# Side-chain preferences of a minibinder against a Shewanella cyclic diguanosine monophosphate-binding protein

The starting design is a 74-residue minibinder that lays two helices and a loop against the C-terminal region of its target, a cyclic diguanosine monophosphate-binding protein from Shewanella. All structures and outcomes here are computed, and none rests on a binding measurement.

Target sequence: MDERRKFSRILFDTKATLSGDGMQWETRILDLSLNGALLEAPAAFAPASDSLLLSFTLPDSDVEVQMQALIAHQKPGMIGLTCQHIDVESISHLRRMVELNLGDASLLNRELENFIESHEKGD

Starting design: SPTEELFYDLALAFLLVYLKRYRGDPRRALRRFIRFLRRYFGEDLSPEKLREVHRRAVEFLRENGYDFYDFSFQ

Structure prediction before any mutation:
Amino acid sequence: MDERRKFSRILFDTKATLSGDGMQWETRILDLSLNGALLEAPAAFAPASDSLLLSFTLPDSDVEVQMQALIAHQKPGMIGLTCQHIDVESISHLRRMVELNLGDASLLNRELENFIESHEKGD
Amino acid sequence: SPTEELFYDLALAFLLVYLKRYRGDPRRALRRFIRFLRRYFGEDLSPEKLREVHRRAVEFLRENGYDFYDFSFQ
């Protein structure tokens, strides 16, 4: 059984908000990791900056996750984000969610290695 | 609190990455681990929480065969 498939379905249907510079867009998360997210492109998406706040509530929960993110690339209908910063409370809950969806400790360890390298060397 | 425990579990996972990176030098691994947390989270990570992370990290190190090292908090 593909454990990632069962838990990924929940994350793939999560509504999210992008905000920055007094502007706000509603969208949906297609894919999520400790290091970033893939989103549907919102309608009339015209940000003033490529640094945006991504906000969403964990499925079946009151827990809100907030991630300051950078637009890394855009494709037709999709926006790829990389994590610039995430606070203690958000990363603690996000890590738990990602762990449950990955189902493989070595994949989580690789995500953690990438997270550290991105934020140590990305000076 | 439940959220704090999730964070301490995450911190331990970060420590393991540093222990792998600095094989044979657990003092350096711990020092770099604490520095990373302090720099990345800044004021979001209170001095009290950082001291608790350090205490748990030292406990883990001692339980895993590093009991002869001095791991003073800095």

Along the binder's first helix, Leu6, Phe7 and Leu10 meet the target helix spanning Val88 to Arg96. Binder Phe14, Val17 and Tyr18 gather around target Ile116, while Lys20 and Arg21 pair with target glutamates. The binder's second helix supplies Phe36, Tyr40 and Phe41, and the following loop places Asp44 beside target Asp87. Each step alters the binder and is compared with the working design, the best so far.

## The aromatic contacts and their polar border

Step 1 introduces p.Asp9Gly + p.Tyr40His. Asp9 only grazes target Arg95, whereas Tyr40 lies against target His85, Ile86, Phe115 and His119 and hydrogen-bonds to the Ile86 backbone. Predicted affinity is much lower. His40 reaches only target His119, so the shorter ring probably cannot span the site, although glycine may also destabilize the helix.

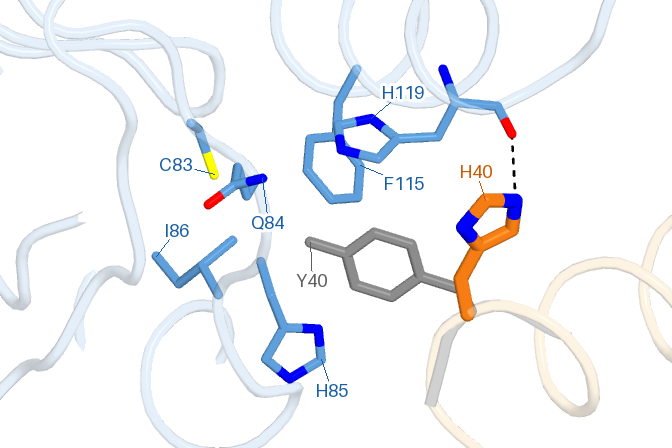
Substitution p.Tyr40His near target His85, Ile86, Phe115 and His119, with the old side chain gray, the new one orange and target residues blue. Here and below, any dashes link polar atoms that lie close in one sampled model; the discussion ignores those that don't recur across predictions.

In step 2, p.Lys20His + p.Asp44His replaces a lysine paired with target Glu113 and an aspartate hydrogen-bonded to the target Val88 backbone. The variant ranks far worse. No reliable binding arrangement emerges, but mostly neutral histidine would plausibly reproduce neither interaction well.

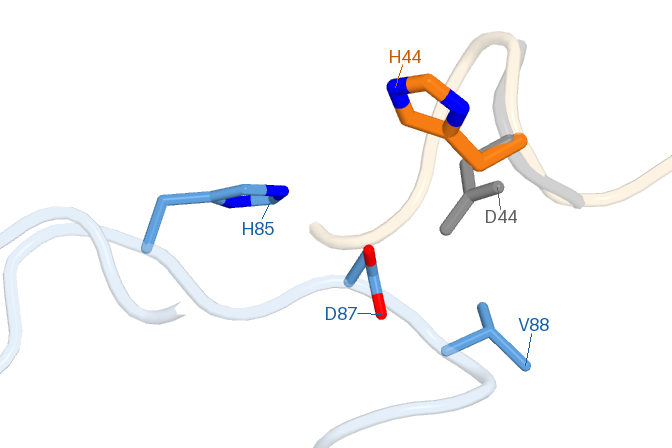
Substitution p.Asp44His beside target His85, Asp87 and Val88.

Step 3, p.Leu6Met + p.Phe41Tyr, changes a leucine resting on target Ser92, His93 and Arg96 and a ring touching target Asp87, Val88 and Ile91. The pair is expected to hurt considerably. Met6 keeps the same partners, while Tyr41 bonds to the target Ile86 backbone and leaves Ile91. Binder Asp44 also loses its hydrogen bond, suggesting that the hydroxyl disturbs local packing.

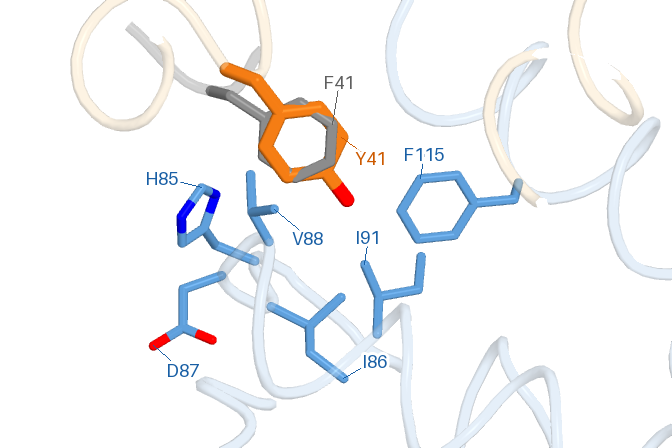
Substitution p.Phe41Tyr among target Ile86, Asp87, Val88 and Ile91.

Step 4 combines p.Asp9Gly + p.Lys20Met, at the faint contact with target Arg95 and the salt bridge to target Glu113. This variant is predicted to bind much more weakly. Its placement is uncertain, and either the lost charge pairing or a more flexible helix could be responsible.

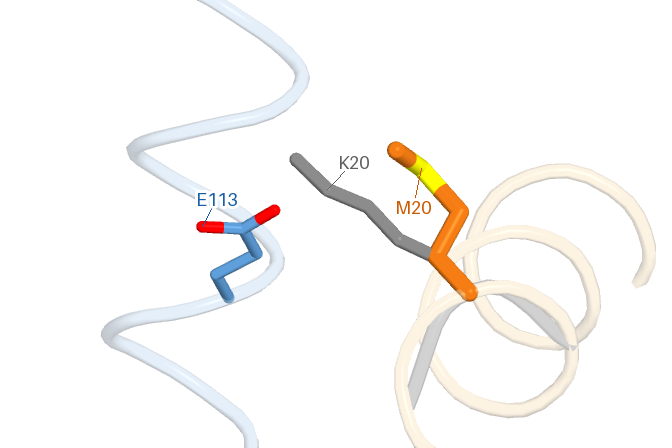
Substitution p.Lys20Met near target Glu113, overlaid on the earlier design's pose.

In step 5, p.Leu6Lys + p.Leu45Glu puts charges in place of leucines, one against target Ser92, His93 and Arg96, the other brushing target Val88. The combination is predicted to be severely damaging. No dependable contacts are available to explain this, though Lys6 might repel target Arg96.

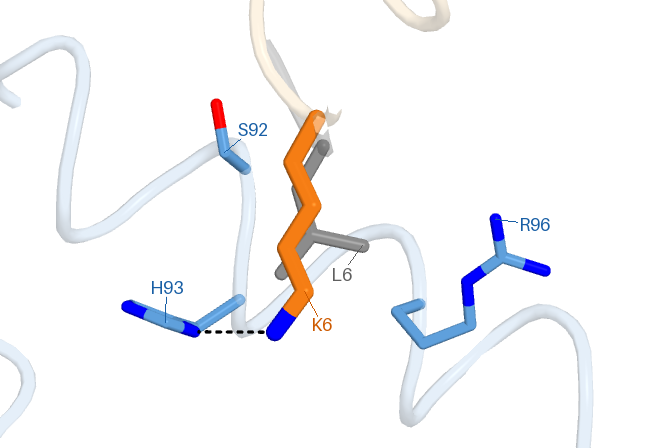
Substitution p.Leu6Lys with target Ser92, His93 and Arg96.

Step 6 makes p.Tyr18Arg + p.Asp44Glu. Tyr18 covers target Ile116 and hydrogen-bonds to target Glu120, while Asp44 adjoins target Asp87 and Val88. The result ranks much worse. Arg18 forms a salt bridge with Glu120 and Glu44 adds a hydrogen bond to target His85, but the ring's packing and binder Lys20's salt bridge disappear. Those losses apparently outweigh the new polar contacts.

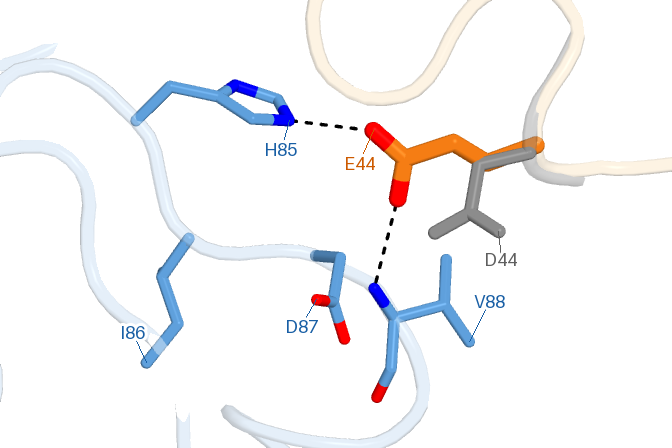
Substitution p.Asp44Glu alongside target His85 through Val88.

With p.Ala13Phe + p.Phe36His, step 7 enlarges an alanine just within reach of target Arg95 and Leu112 and alters a ring seated on target Phe115, Ile116, His119 and Glu120. Predicted affinity is far lower. The complex is poorly defined, so crowding at binder position 13 and weaker nonpolar packing at 36 remain conjectures.

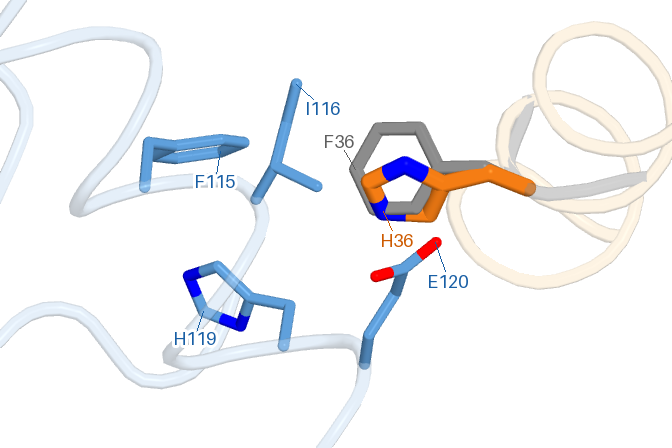
Substitution p.Phe36His near target Phe115, Ile116, His119 and Glu120, overlaid on the earlier pose.

## The surface around target Val88 and Ile91

Step 8, p.Leu6Ile + p.Phe7Asn, concerns the leucine on target Ser92, His93 and Arg96 and the ring on target Val88. It is expected to hurt greatly. The binder adopts a different pose, with both new residues contacting target Leu34, perhaps because asparagine offers Val88 too little nonpolar surface.

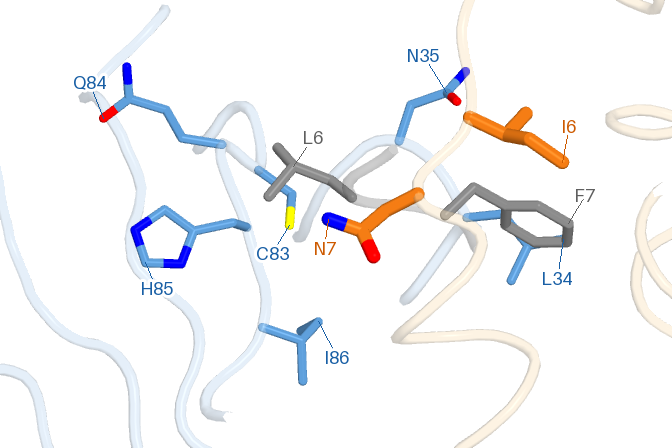
Substitutions p.Leu6Ile + p.Phe7Asn near target Leu34, Asn35 and Cys83, with the old binder overlaid on the new pose.

In step 9, p.Leu10Asp + p.Tyr40Asn replaces the leucine against target Ile91 and Arg95 and the tyrosine reaching from target Ile86 to His119. Much weaker binding is predicted, with no trustworthy pose. A carboxylate beside Ile91 and the missing aromatic ring are both plausible costs.

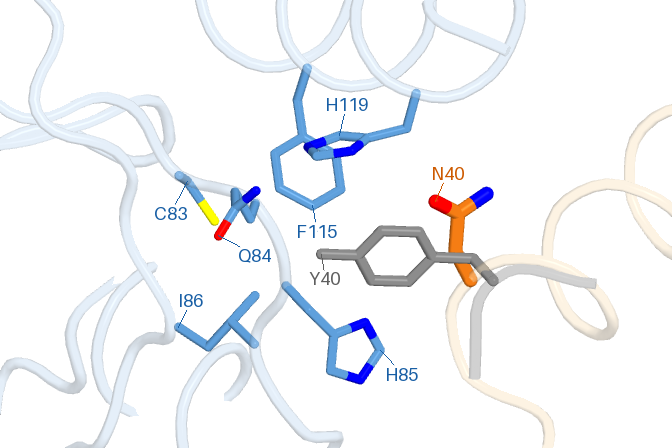
Substitution p.Tyr40Asn near target His85, Ile86, Phe115 and His119, overlaid on the earlier pose.

Step 10, p.Phe7Gln + p.Tyr40Val, exchanges the ring on target Val88 and that same tyrosine. The variant ranks far worse and cannot be placed with certainty. Valine is nonpolar, but probably too short for this site, and it lacks a hydroxyl for the target backbone. Polar Gln7 may contribute too.

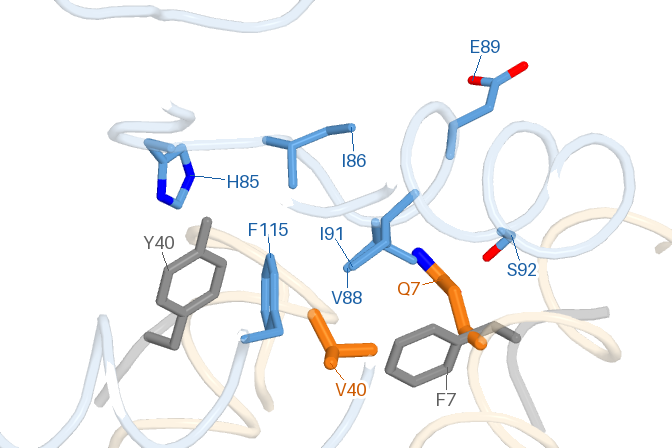
Substitutions p.Phe7Gln + p.Tyr40Val near target Ile86, Val88 and Phe115, overlaid on the earlier pose.

Step 11 applies p.Ala13Ser + p.Asp44Glu to the alanine near target Arg95 and Leu112 and the aspartate bonded to the target Val88 backbone. Predicted affinity is higher, and both substitutions enter the working design. Ser13 hydrogen-bonds to Arg95, while the longer Glu44 keeps the backbone bond and adds one to target His85. Either could help, although Glu44 does not secure a gain in step 6.

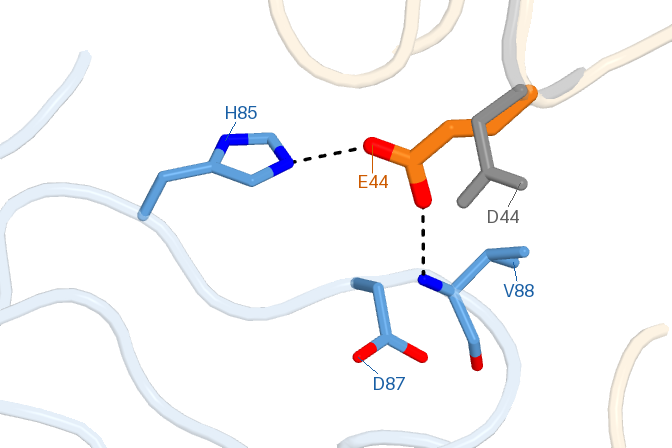
Substitution p.Asp44Glu beside target His85, Asp87 and Val88.

In step 12, p.Leu6Glu + p.Leu10Gln changes one leucine now on target His93 and Arg96 and another on target Ile91 and Arg95. The pair is predicted to be strongly damaging. Glu6 makes only marginal contact, with no salt bridge. Gln10 stays against Ile91, where a polar amide is probably costly to bury.

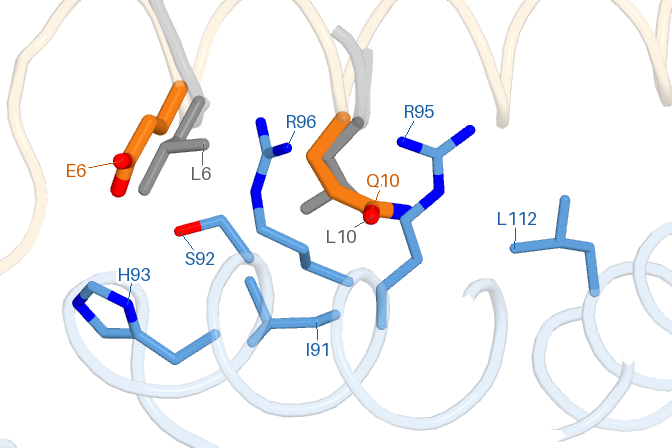
Substitutions p.Leu6Glu + p.Leu10Gln facing target Ile91, His93, Arg95 and Arg96.

## The target's C-terminal end and neighboring strand

Step 13, p.Arg21Trp + p.Glu44Asn, replaces the arginine paired with target Glu120 and the glutamate bonded to target His85 and Val88. It ranks worse. Trp21 lies over target Glu113, Ile116 and Glu117, and Asn44 keeps the Val88 bond. The added packing seems not to repay the lost salt bridge and Glu44's bond to His85.

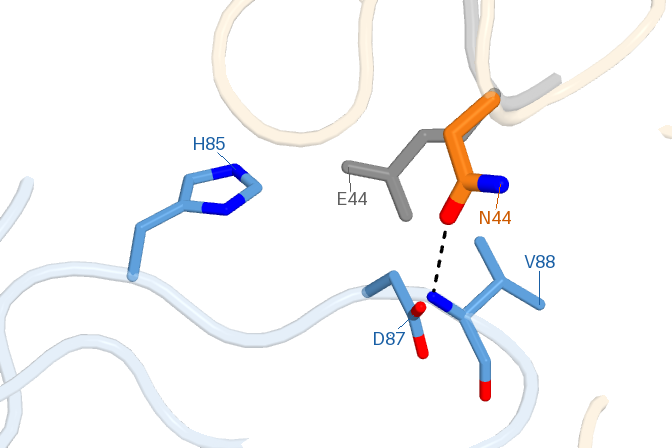
Substitution p.Glu44Asn with target His85, Asp87 and Val88.

Step 14 introduces p.Phe7Leu + p.Arg39Gln. Phe7 rests on target Val88, and Arg39 currently forms a salt bridge with target Asp123. The pair is predicted to be advantageous and is carried forward. Both new residues touch the target only lightly, and binder Ser13 loses its hydrogen bond. Binder Leu10 gains target Ser92 and binder Arg35 bonds to the target Gly122 backbone, but the contacts do not clearly explain the gain.

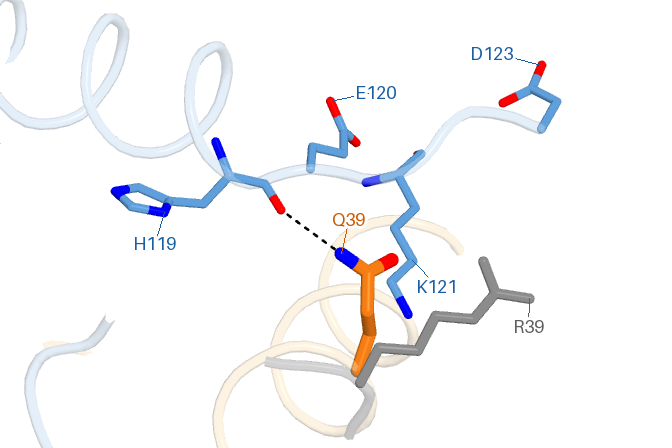
Substitution p.Arg39Gln near target His119, Glu120, Lys121 and Asp123.

In step 15, p.Asp9Ser + p.Phe41Leu alters the aspartate skimming target Arg95 and the ring on target Asp87, Val88 and Ile91. Predicted affinity is much lower. Ser9 remains peripheral and Leu41 retains only Val88, suggesting that leucine underfills the site.

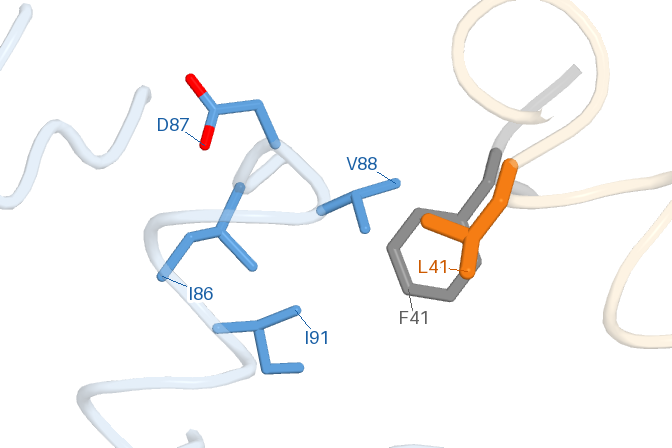
Substitution p.Phe41Leu among target Ile86, Asp87, Val88 and Ile91.

Step 16, p.Phe41Tyr + p.Glu44Phe, changes that ring together with the glutamate bonded to target His85 and Val88. This is expected to hurt substantially. Tyr41 again trades target Ile91 for a bond to the Ile86 backbone, and Phe44 merely leans on His85. Both the lost packing and the lost loop hydrogen bonds may matter.

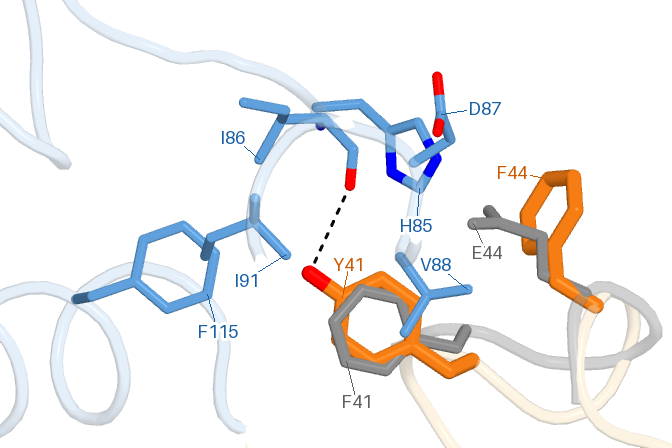
Substitutions p.Phe41Tyr + p.Glu44Phe near target His85, Ile86, Val88 and Ile91.

With p.Leu6Ala + p.Arg32Ala, step 17 trims the leucine on target His93 and Arg96 and an arginine paired with target Asp123. The variant ranks about the same and is not adopted. Ala6 touches target Ser92, Ala32 has no consistent partner, and binder Ser13 regains its bond to target Arg95. The trimmed contacts appear dispensable or compensated.

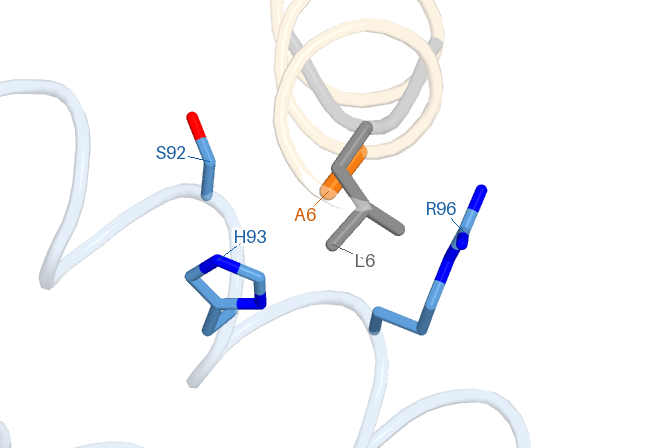
Substitution p.Leu6Ala facing target Ser92, His93 and Arg96.

Step 18, p.Phe36Met + p.Tyr40Asp, replaces two rings that share target Phe115 and His119. The variant is predicted to bind far more weakly. Met36 scarcely reaches target Glu120 and Asp40 contacts only His119, so the loss of broad aromatic packing is the likely cause.

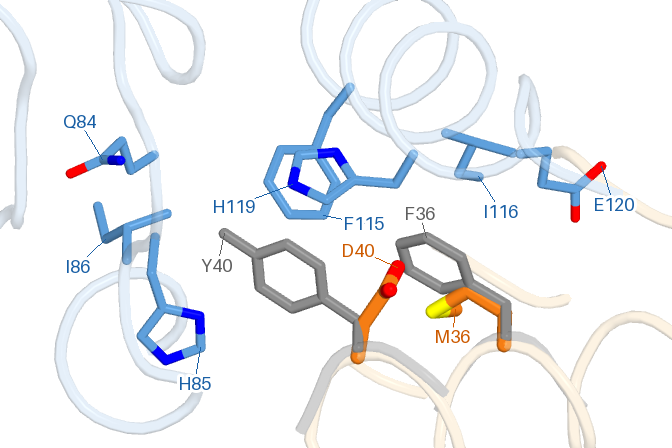
Substitutions p.Phe36Met + p.Tyr40Asp near target Ile86, Phe115, His119 and Glu120.

In step 19, p.Gln39Asp + p.Phe41Trp changes a glutamine grazing target Lys121 and the ring on target Asp87, Val88 and Ile91. The pair is predicted to be tolerated, without a gain, and the working design stands. Asp39 settles against Lys121. Trp41 bonds to the target Ile86 backbone as tyrosine does, but keeps Ile91 and adds target Phe115, which may explain the difference between the two rings.

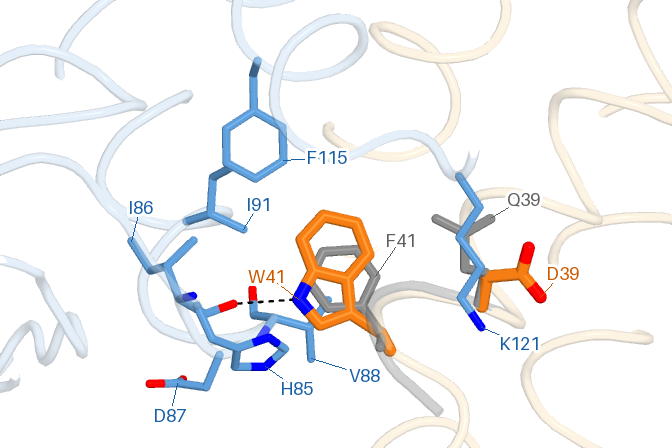
Substitutions p.Gln39Asp + p.Phe41Trp near target Ile86, Ile91, Phe115 and Lys121.

## The interface as a whole

The best design overall carries p.Phe7Leu + p.Ala13Ser + p.Arg39Gln + p.Asp44Glu. It ranks better than the starting design, and its interface is modelled with confidence.

Final design: SPTEELLYDLALSFLLVYLKRYRGDPRRALRRFIRFLRQYFGEELSPEKLREVHRRAVEFLRENGYDFYDFSFQ

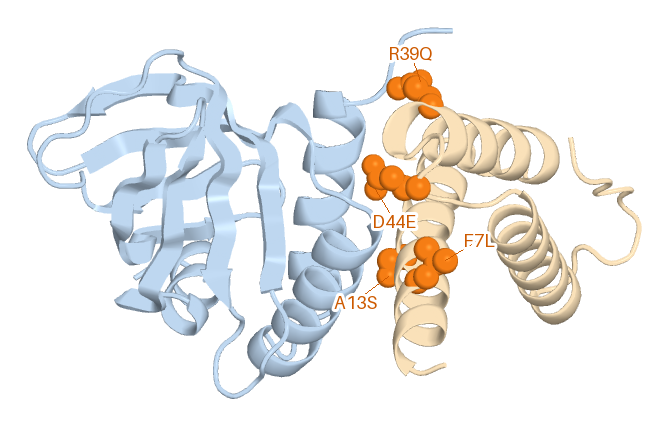
The final complex, with the target pale blue, the binder pale orange and side chains that differ from the start as orange spheres.

Because the substitutions come in pairs, preferences at single positions are inferences. The predictions favor an aromatic cluster on the binder: Phe36 over target Phe115 and Ile116, Tyr40 bonded to the target Ile86 backbone, and phenylalanine or tryptophan at position 41 reaching target Ile91. Binder Leu10 and Tyr18 extend this packing, as do the untested Phe14 and Val17.

At the border, the predictions favor binder Lys20 and Arg21 opposite target Glu113 and Glu120, a small residue at position 13, and a carboxylate at 44 despite nearby target Asp87. Binder position 7 does best with a nonpolar side chain, 39 accepts varied polar residues, and 6 and 32 tolerate alanine together.

The predictions disfavor shrinking the aromatic cluster, placing polar residues at binder positions 7 or 10, and putting tyrosine or leucine at 41. Glycine at 9 and charges at 6 are also suspect. Across these models, a new hydrogen bond or salt bridge does not appear to compensate for lost packing at the center of the interface.